Q: The target is a bacterial MaoC-like domain-containing protein: MSEEALEKAYETMTSRIGEQTTQSEWFEVTQERINDFAEVTMDHQWIHIDVELAKAGPFGAPIAHGQLTLSIMGHLPKAADAANEAITLEGQKLSINYGFNKVRFPSPVPAGAKVRTTGTLKTVEIKGGMIEVMNELVMEVQGQEKPCCVAESLGRLVF

The starting design is a 79-residue minibinder: MSEDTEEEREEKRFLKEWLKNVIEIYEKAKEEGDETRLRNVRDALKELEYEFEKYGMTEYAERAKKKLEEAKAAIKALQ

Folding the sequences together gives this model.
Amino acid sequence: MSEEALEKAYETMTSRIGEQTTQSEWFEVTQERINDFAEVTMDHQWIHIDVELAKAGPFGAPIAHGQLTLSIMGHLPKAADAANEAITLEGQKLSINYGFNKVRFPSPVPAGAKVRTTGTLKTVEIKGGMIEVMNELVMEVQGQEKPCCVAESLGRLVF
Amino acid sequence: MSEDTEEEREEKRFLKEWLKNVIEIYEKAKEEGDETRLRNVRDALKELEYEFEKYGMTEYAERAKKKLEEAKAAIKALQ
């Protein structure tokens, strides 16, 4: 029964608050990918795509759009480490990308840098007959102390 | 402020070098008639003018503004 499945899923998810839910492999953000994103989004600002001018600029290299990092951070290939395998919830029909609470871009991603996303389950609530989960996603850049993207990702699970 | 921190001195030094490099790129883009690069230079010079003003570097801000107007004129000449 969907209400019974909802309640069981709520208990399961609540018991895992604070756990790492995902970690991706290191992924290289190439200049080609940045150029493609510039075309798709129509954001051709020089700092992303004019290599010579960007190298002379404040970051010493072209940098990815912040929106590019947000767009890919939840979709990077998962690390081979199975410690945080996806949770299977009995009776779940679908998961809805509900949006984000907050998004920040604390540091740049130079072209050619490698990035990795780690997700942590932060909140689980019942809302409107669904379960709303918030995962905090943190994308780090290899060799940089500050993350390049921090996002509070909201999902709604339908039963 | 009459005295700079070490961090402020380093930033001012960087901004001066950045302007020098942008001007070199401008001259090459103008010589080649590269409209796309000239538009990018125009935008970089706007950023530089703002940064110079933020740090009270009035002479450099004026130099950036002058070069910005030259870039705008060069772009118009290619259209």

How does it sit on the target?

A: Binder helix 1 lays Phe14, Trp18 and Ile25 across target Trp46, Glu52, Leu53, Gly57 and Pro58. From helix 2, Arg37, Asn40 and Ala44 meet target Trp46, Asp50, Glu52 and Leu53. These structures, and every verdict on whether binding changes, are computed rather than measured. Each mutant carries swaps in the binder and is compared with the template, the best design so far.

Q: What does p.Phe14Glu + p.Asp43Ser do?

A: Phe14 rests against the target's Gly57 and Pro58 loop, while Asp43 grazes target Trp46. Predicted affinity falls. Ser43 still brushes Trp46, but Glu14 makes no lasting contact. A carboxylate is probably a poor substitute for a ring lying against proline, though the two swaps are not separated.

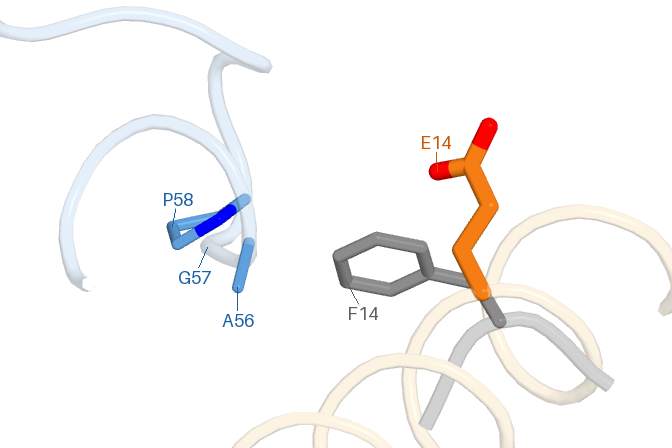
The p.Phe14Glu swap by target Ala56, Gly57 and Pro58, with the old side chain gray, the new one orange and target residues blue. In every panel, a dashed line is a polar contact in that particular model; the text follows the consensus of the predictions, so the two can differ.

Q: And p.Arg37Leu + p.Ala44Met?

A: Arg37 forms salt bridges with target Asp50 and Glu52, and Ala44 sits against target Trp46 and Leu53. This mutant is predicted to bind far more weakly. It cannot be placed reliably, so its contacts are unknown. Leucine cannot pair with the acids, and methionine may crowd alanine's spot.

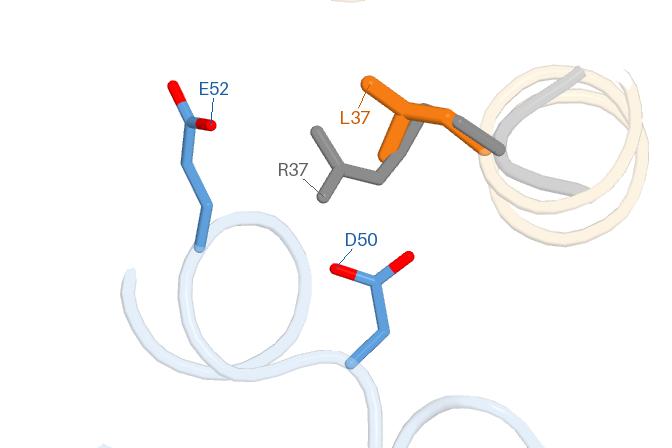
The p.Arg37Leu swap, laid onto the template's pose, with target Asp50 and Glu52.

Q: How about p.Trp18Tyr + p.Ile25Leu?

A: Trp18 spans target Trp46, Gly57 and Pro58, and Ile25 leans on target Glu52 and Leu53. The pair is predicted to destabilize the complex, and the binding geometry becomes uncertain. Both swaps conserve chemical class, which suggests that exact shape matters at one or both positions.

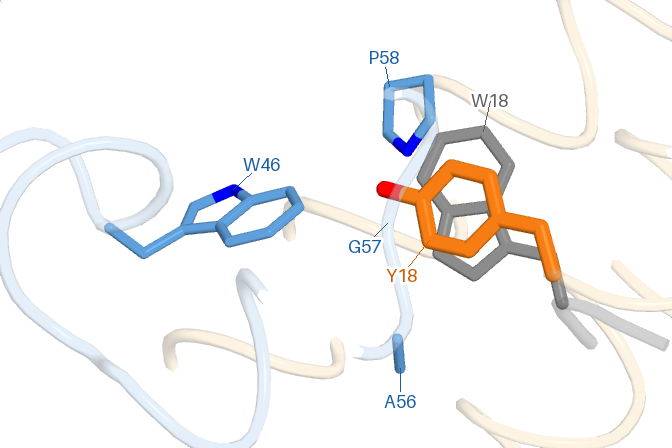
The p.Trp18Tyr swap with target Trp46, Ala56, Gly57 and Pro58.

Q: What happens with p.Ile25Arg?

A: Ile25 touches target Glu52 and Leu53. With arginine there, predicted affinity falls sharply, and no dependable arrangement emerges. Despite the nearby acid, a long charged chain apparently cannot replace compact hydrophobic packing against Leu53.

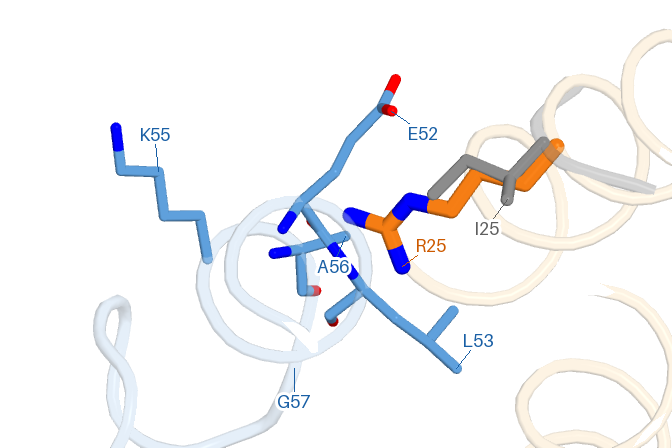
The p.Ile25Arg swap, laid onto the template's pose, with target Glu52, Leu53, Lys55, Ala56 and Gly57.

Q: What about p.Ile25Val + p.Arg37His?

A: Ile25 covers target Glu52 and Leu53, while Arg37 pairs with target Asp50 and Glu52. The mutant is predicted to bind much more weakly, with its placement unresolved. Valine is one carbon smaller, and histidine is shorter and mostly neutral, so both packing and charge pairing may suffer.

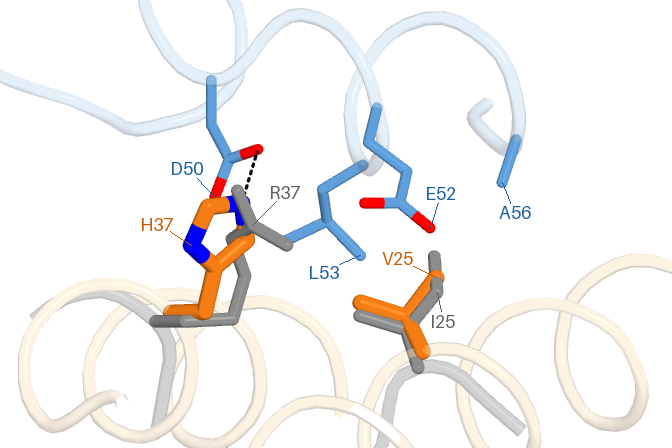
The p.Ile25Val + p.Arg37His swaps with target Asp50, Glu52, Leu53 and Ala56.

Q: What does p.Leu48Ile do?

A: Leu48, in helix 2, has no persistent contact with the target. Predicted affinity rises, and this mutant becomes the template. Ile48 also stays off the target, but binder Val22 now meets target Leu53. Moving the side chain's branch may adjust how the binder's helices fit together, an indirect effect.

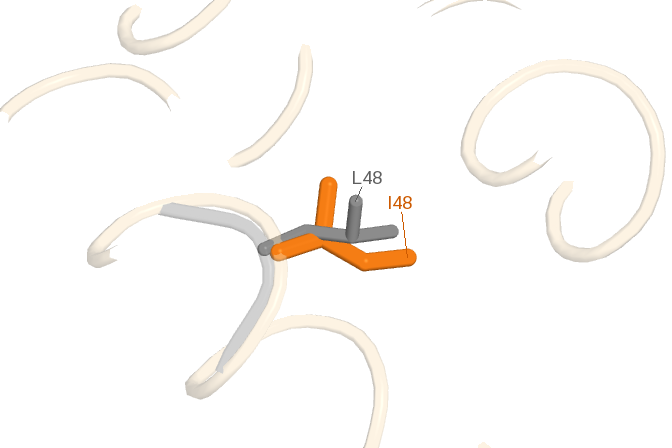
The p.Leu48Ile swap, with no target residue near enough to draw.

Q: On that template, how does p.Ile25Val + p.Arg37Tyr fare?

A: Ile25 still lies against target Glu52 and Leu53, and Arg37 bridges target Asp50 and Glu52. These swaps are predicted to destabilize the complex severely. There is no trustworthy pose to inspect, but tyrosine brings bulk without positive charge, which plausibly compounds any packing lost with valine.

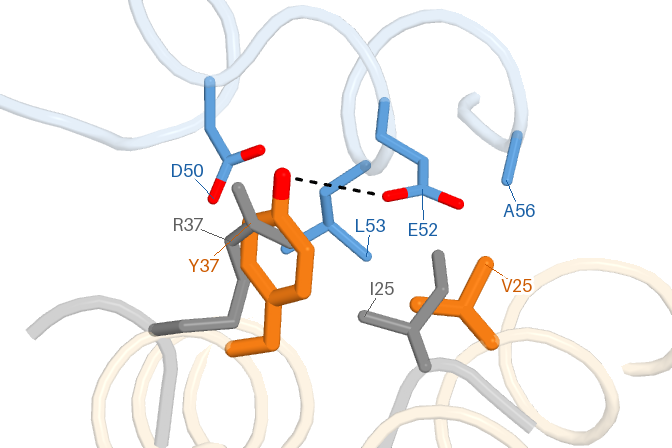
The p.Ile25Val + p.Arg37Tyr swaps with target Asp50, Glu52, Leu53 and Ala56.

Q: And p.Phe14Asn?

A: Phe14 covers target Gly57 and Pro58. Predicted affinity falls steeply, and Asn14 keeps no hold on the target. As a lone swap, this points to the value of the ring: glycine and proline offer a surface that probably suits a broad nonpolar face better than a small amide.

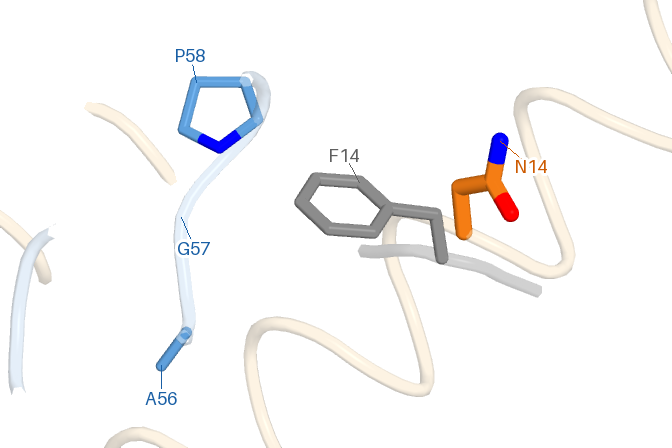
The p.Phe14Asn swap with target Ala56, Gly57 and Pro58.

Q: What comes of p.Ile25Leu + p.Arg37Leu?

A: Ile25 contacts target Glu52 and Leu53, and Arg37 engages target Asp50 and Glu52. Much weaker binding is predicted, without a clear docking position. Losing the salt bridges is a likely cause, although leucine's different branching at position 25 could contribute.

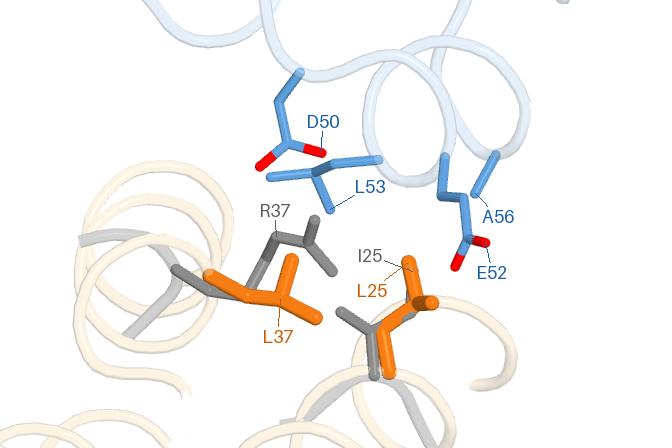
The p.Ile25Leu + p.Arg37Leu swaps with target Asp50, Glu52, Leu53 and Ala56.

Q: How about p.Glu59Asp + p.Glu62Ala?

A: Both glutamates lie in helix 3 and make no regular target contact. Predicted affinity is about the same, so the template stays. Neither replacement engages the target, which probably explains why shortening one acid and removing another matters so little.

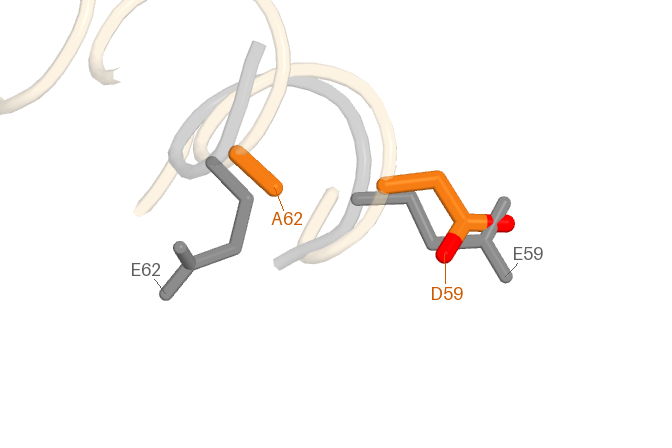
The p.Glu59Asp + p.Glu62Ala swaps, with no target residue near enough to draw.

Q: What happens with p.Trp18Asn + p.Ala44Ile?

A: In this template, Trp18 touches target Trp46, Ala56, Gly57 and Pro58, while Ala44 adjoins target Trp46 and Leu53. The mutant is predicted to bind far more weakly, and its orientation is uncertain. Asparagine likely covers too little of the indole's footprint, and isoleucine may be too bulky at position 44.

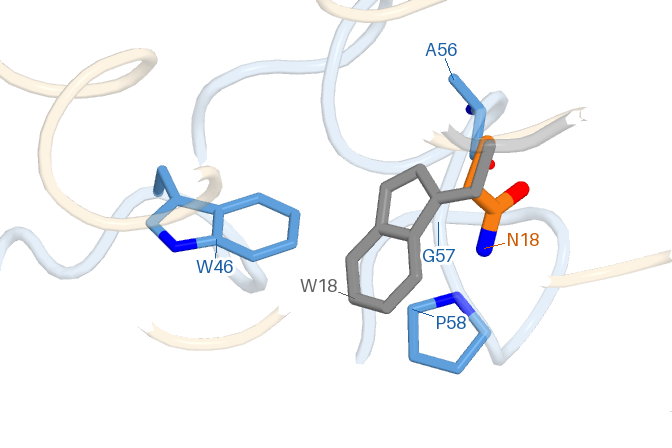
The p.Trp18Asn swap, laid onto the template's pose, with target Trp46, Ala56, Gly57 and Pro58.

Q: And p.Phe14Leu + p.Asn40Ser?

A: Phe14 lies on target Gly57 and Pro58. Asn40 touches target Trp46 and hydrogen-bonds to target Asp50. Together the swaps are predicted to destabilize the complex greatly, leaving no reliable model of the contacts. Leucine lacks the flat aromatic face, and serine may be too short to fill the space beside Trp46.

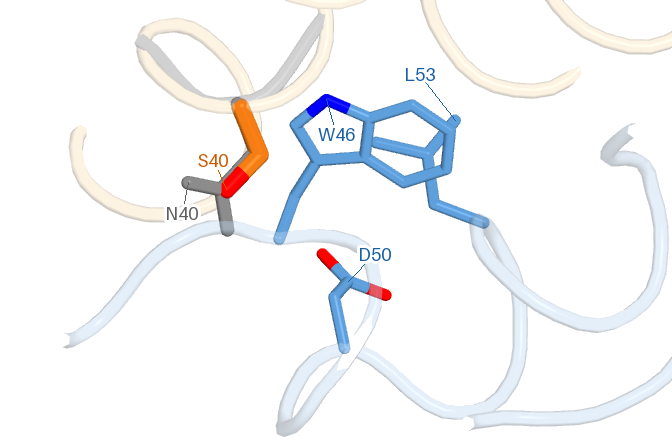
The p.Asn40Ser swap with target Trp46, Asp50 and Leu53.

Q: What does p.Val22Ala + p.Asn40Asp do?

A: Val22 meets target Leu53, and Asn40 sits by target Trp46 while bonding to Asp50. Predicted affinity falls a long way, with no settled binding mode. Aspartate would put a negative charge beside the target's Asp50, and alanine would offer Leu53 less surface. Either could be responsible.

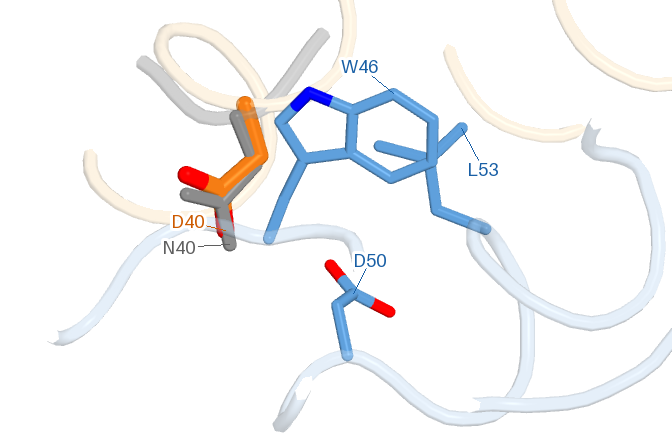
The p.Asn40Asp swap with target Trp46, Asp50 and Leu53.

Q: How does p.Glu35Leu fare?

A: Glu35 is in helix 2 but does not consistently touch the target. The mutant is predicted to bind about as tightly, and the template is kept. Leu35 finds no partner either, so added hydrophobicity seems to gain nothing here.

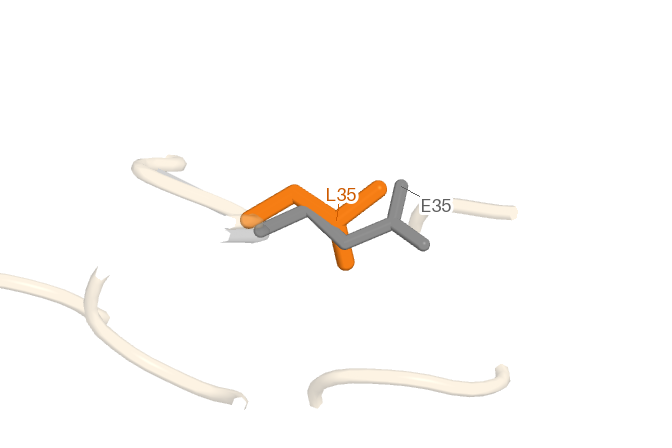
The p.Glu35Leu swap, with no target residue near enough to draw.

Q: What about p.Trp18Met + p.Asp43Leu?

A: Trp18 reaches target Trp46, Ala56, Gly57 and Pro58, whereas Asp43 only skims Trp46. Predicted affinity falls heavily. Met18 retains just Gly57 and Pro58, and binder Phe14 loses Gly57. Leu43 does settle against Trp46, and binder Val41 gains target Leu53, but these additions apparently cannot make up for the broad indole.

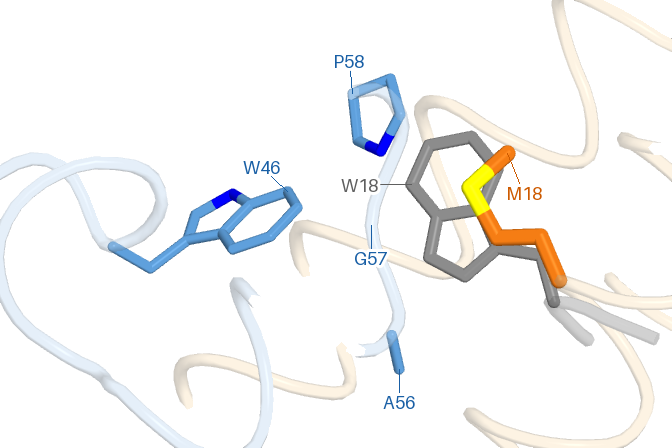
The p.Trp18Met swap with target Trp46, Ala56, Gly57 and Pro58.

Q: And p.Glu10Ala + p.Lys28Arg?

A: Glu10 and Lys28, both in helix 1, have no stable target partners. The pair is predicted to stabilize the complex and is carried into the template. Ala10 remains uninvolved, while Arg28 forms a salt bridge with target Glu52. Arginine's longer reach and broad charged group are a plausible explanation, though neither swap is assessed alone.

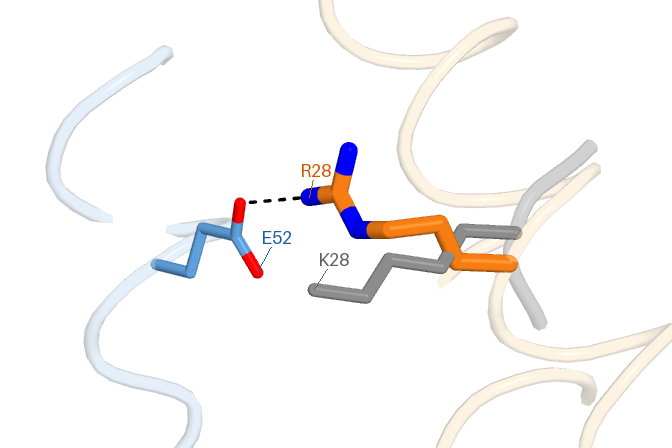
The p.Lys28Arg swap with target Glu52.

Q: What comes of p.Arg28Lys + p.Ile48Leu?

A: Arg28 pairs with target Glu52, and Ile48 lies off the interface. With both starting residues restored, the mutant is predicted to bind far more weakly. Neither Lys28 nor Leu48 holds the target, and binder Val22 loses target Leu53. Ala10 is still present, which suggests that the earlier gains depend on Arg28, Ile48 or both.

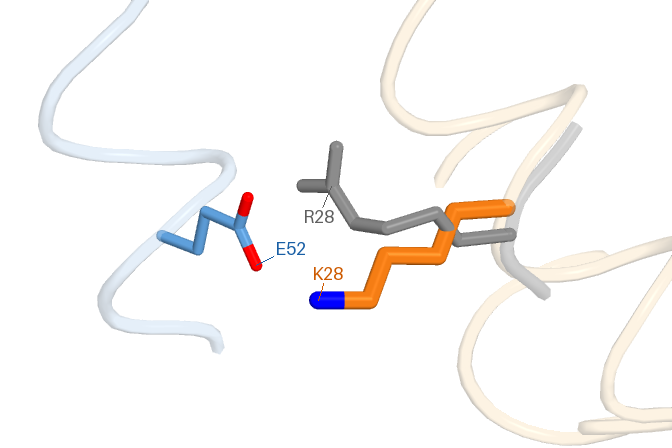
The p.Arg28Lys swap with target Glu52.

Q: What does p.Ala44Lys do?

A: Ala44 tucks against target Trp46 and Leu53. Lysine is predicted to destabilize the complex strongly, and the binder has no convincing placement. A long charged chain probably fits badly where a methyl group meets two hydrophobic residues, consistent with the losses in mutants carrying methionine or isoleucine here.

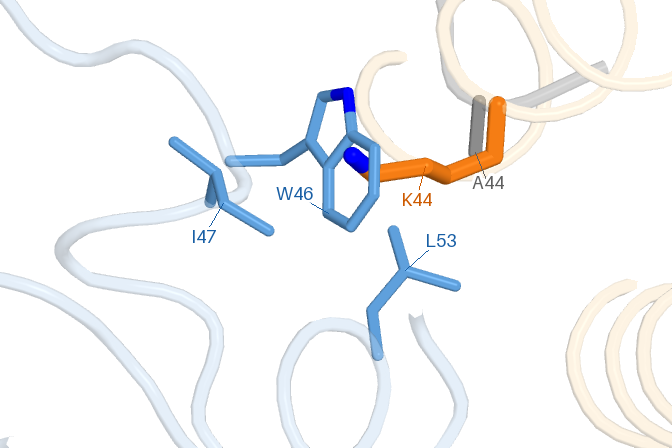
The p.Ala44Lys swap, laid onto the template's pose, with target Trp46, Ile47 and Leu53.

Q: How about p.Arg37Lys + p.Asn40Leu?

A: Arg37 bridges target Asp50 and Glu52. Asn40 touches target Trp46 and Asp50, hydrogen-bonding to the latter. Predicted affinity rises, making this mutant the template. Lys37 keeps both salt bridges, and Leu40 lies against Trp46 and Asp50 without the hydrogen bond. Target Leu53 gains binder Val41 and loses binder Ala44. Retaining the charge while adding nonpolar surface beside Trp46 may explain the gain, but the credit belongs to the pair.

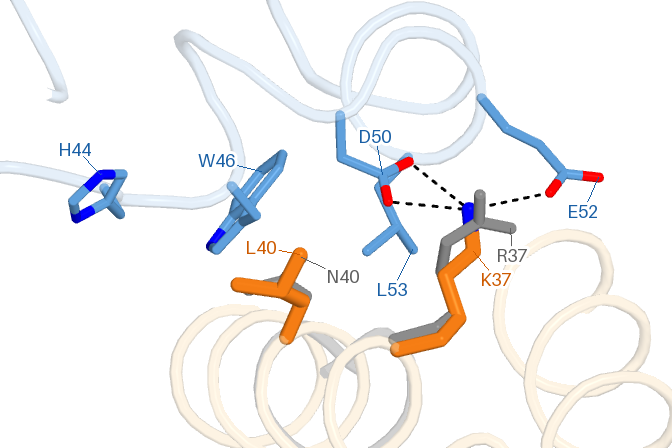
The p.Arg37Lys + p.Asn40Leu swaps with target His44, Trp46, Asp50, Glu52 and Leu53.

Q: Which design is best overall?

A: The one carrying p.Glu10Ala + p.Lys28Arg + p.Arg37Lys + p.Asn40Leu + p.Leu48Ile. It is predicted to bind far more tightly than the starting design, and its interface is modelled with confidence.

Its sequence is: MSEDTEEERAEKRFLKEWLKNVIEIYERAKEEGDETKLRLVRDALKEIEYEFEKYGMTEYAERAKKKLEEAKAAIKALQ

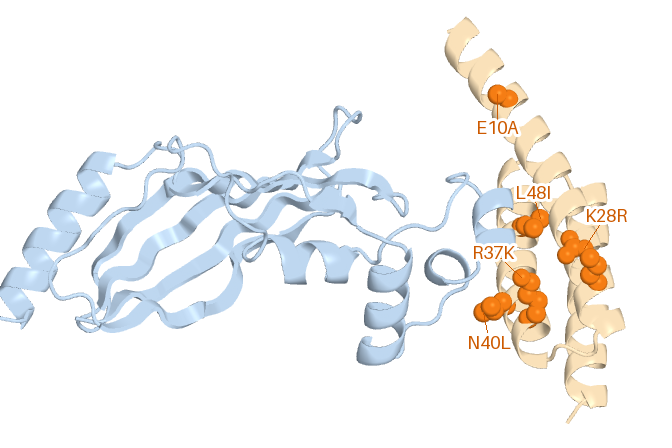
The whole final complex, with the target pale blue, the binder pale orange and side chains that differ from the start as orange spheres.

Q: What does this target want from a binder?

A: The predictions favor aromatic faces over the target's Gly57 and Pro58 loop, supplied by binder Phe14 and Trp18, with the indole also reaching target Trp46 and Ala56. Around target Leu53, they favor the branched hydrophobic chains of binder Val22, Ile25 and Val41, apparently helped indirectly by Ile48. Beside target Trp46, they favor a small Ala44 and, at least alongside Lys37, leucine at binder position 40. The target's Asp50 and Glu52 call for positive partners: lysine or arginine at binder position 37, and arginine at 28.

The predictions argue against shrinking the aromatics, putting a charge at 25 or enlarging 44. Mutants that remove the charge at 37, put valine or leucine at 25, or put serine or aspartate at 40 also fare poorly, though always with a second swap. The swaps at binder positions 35, 59 and 62 leave predicted affinity essentially unchanged.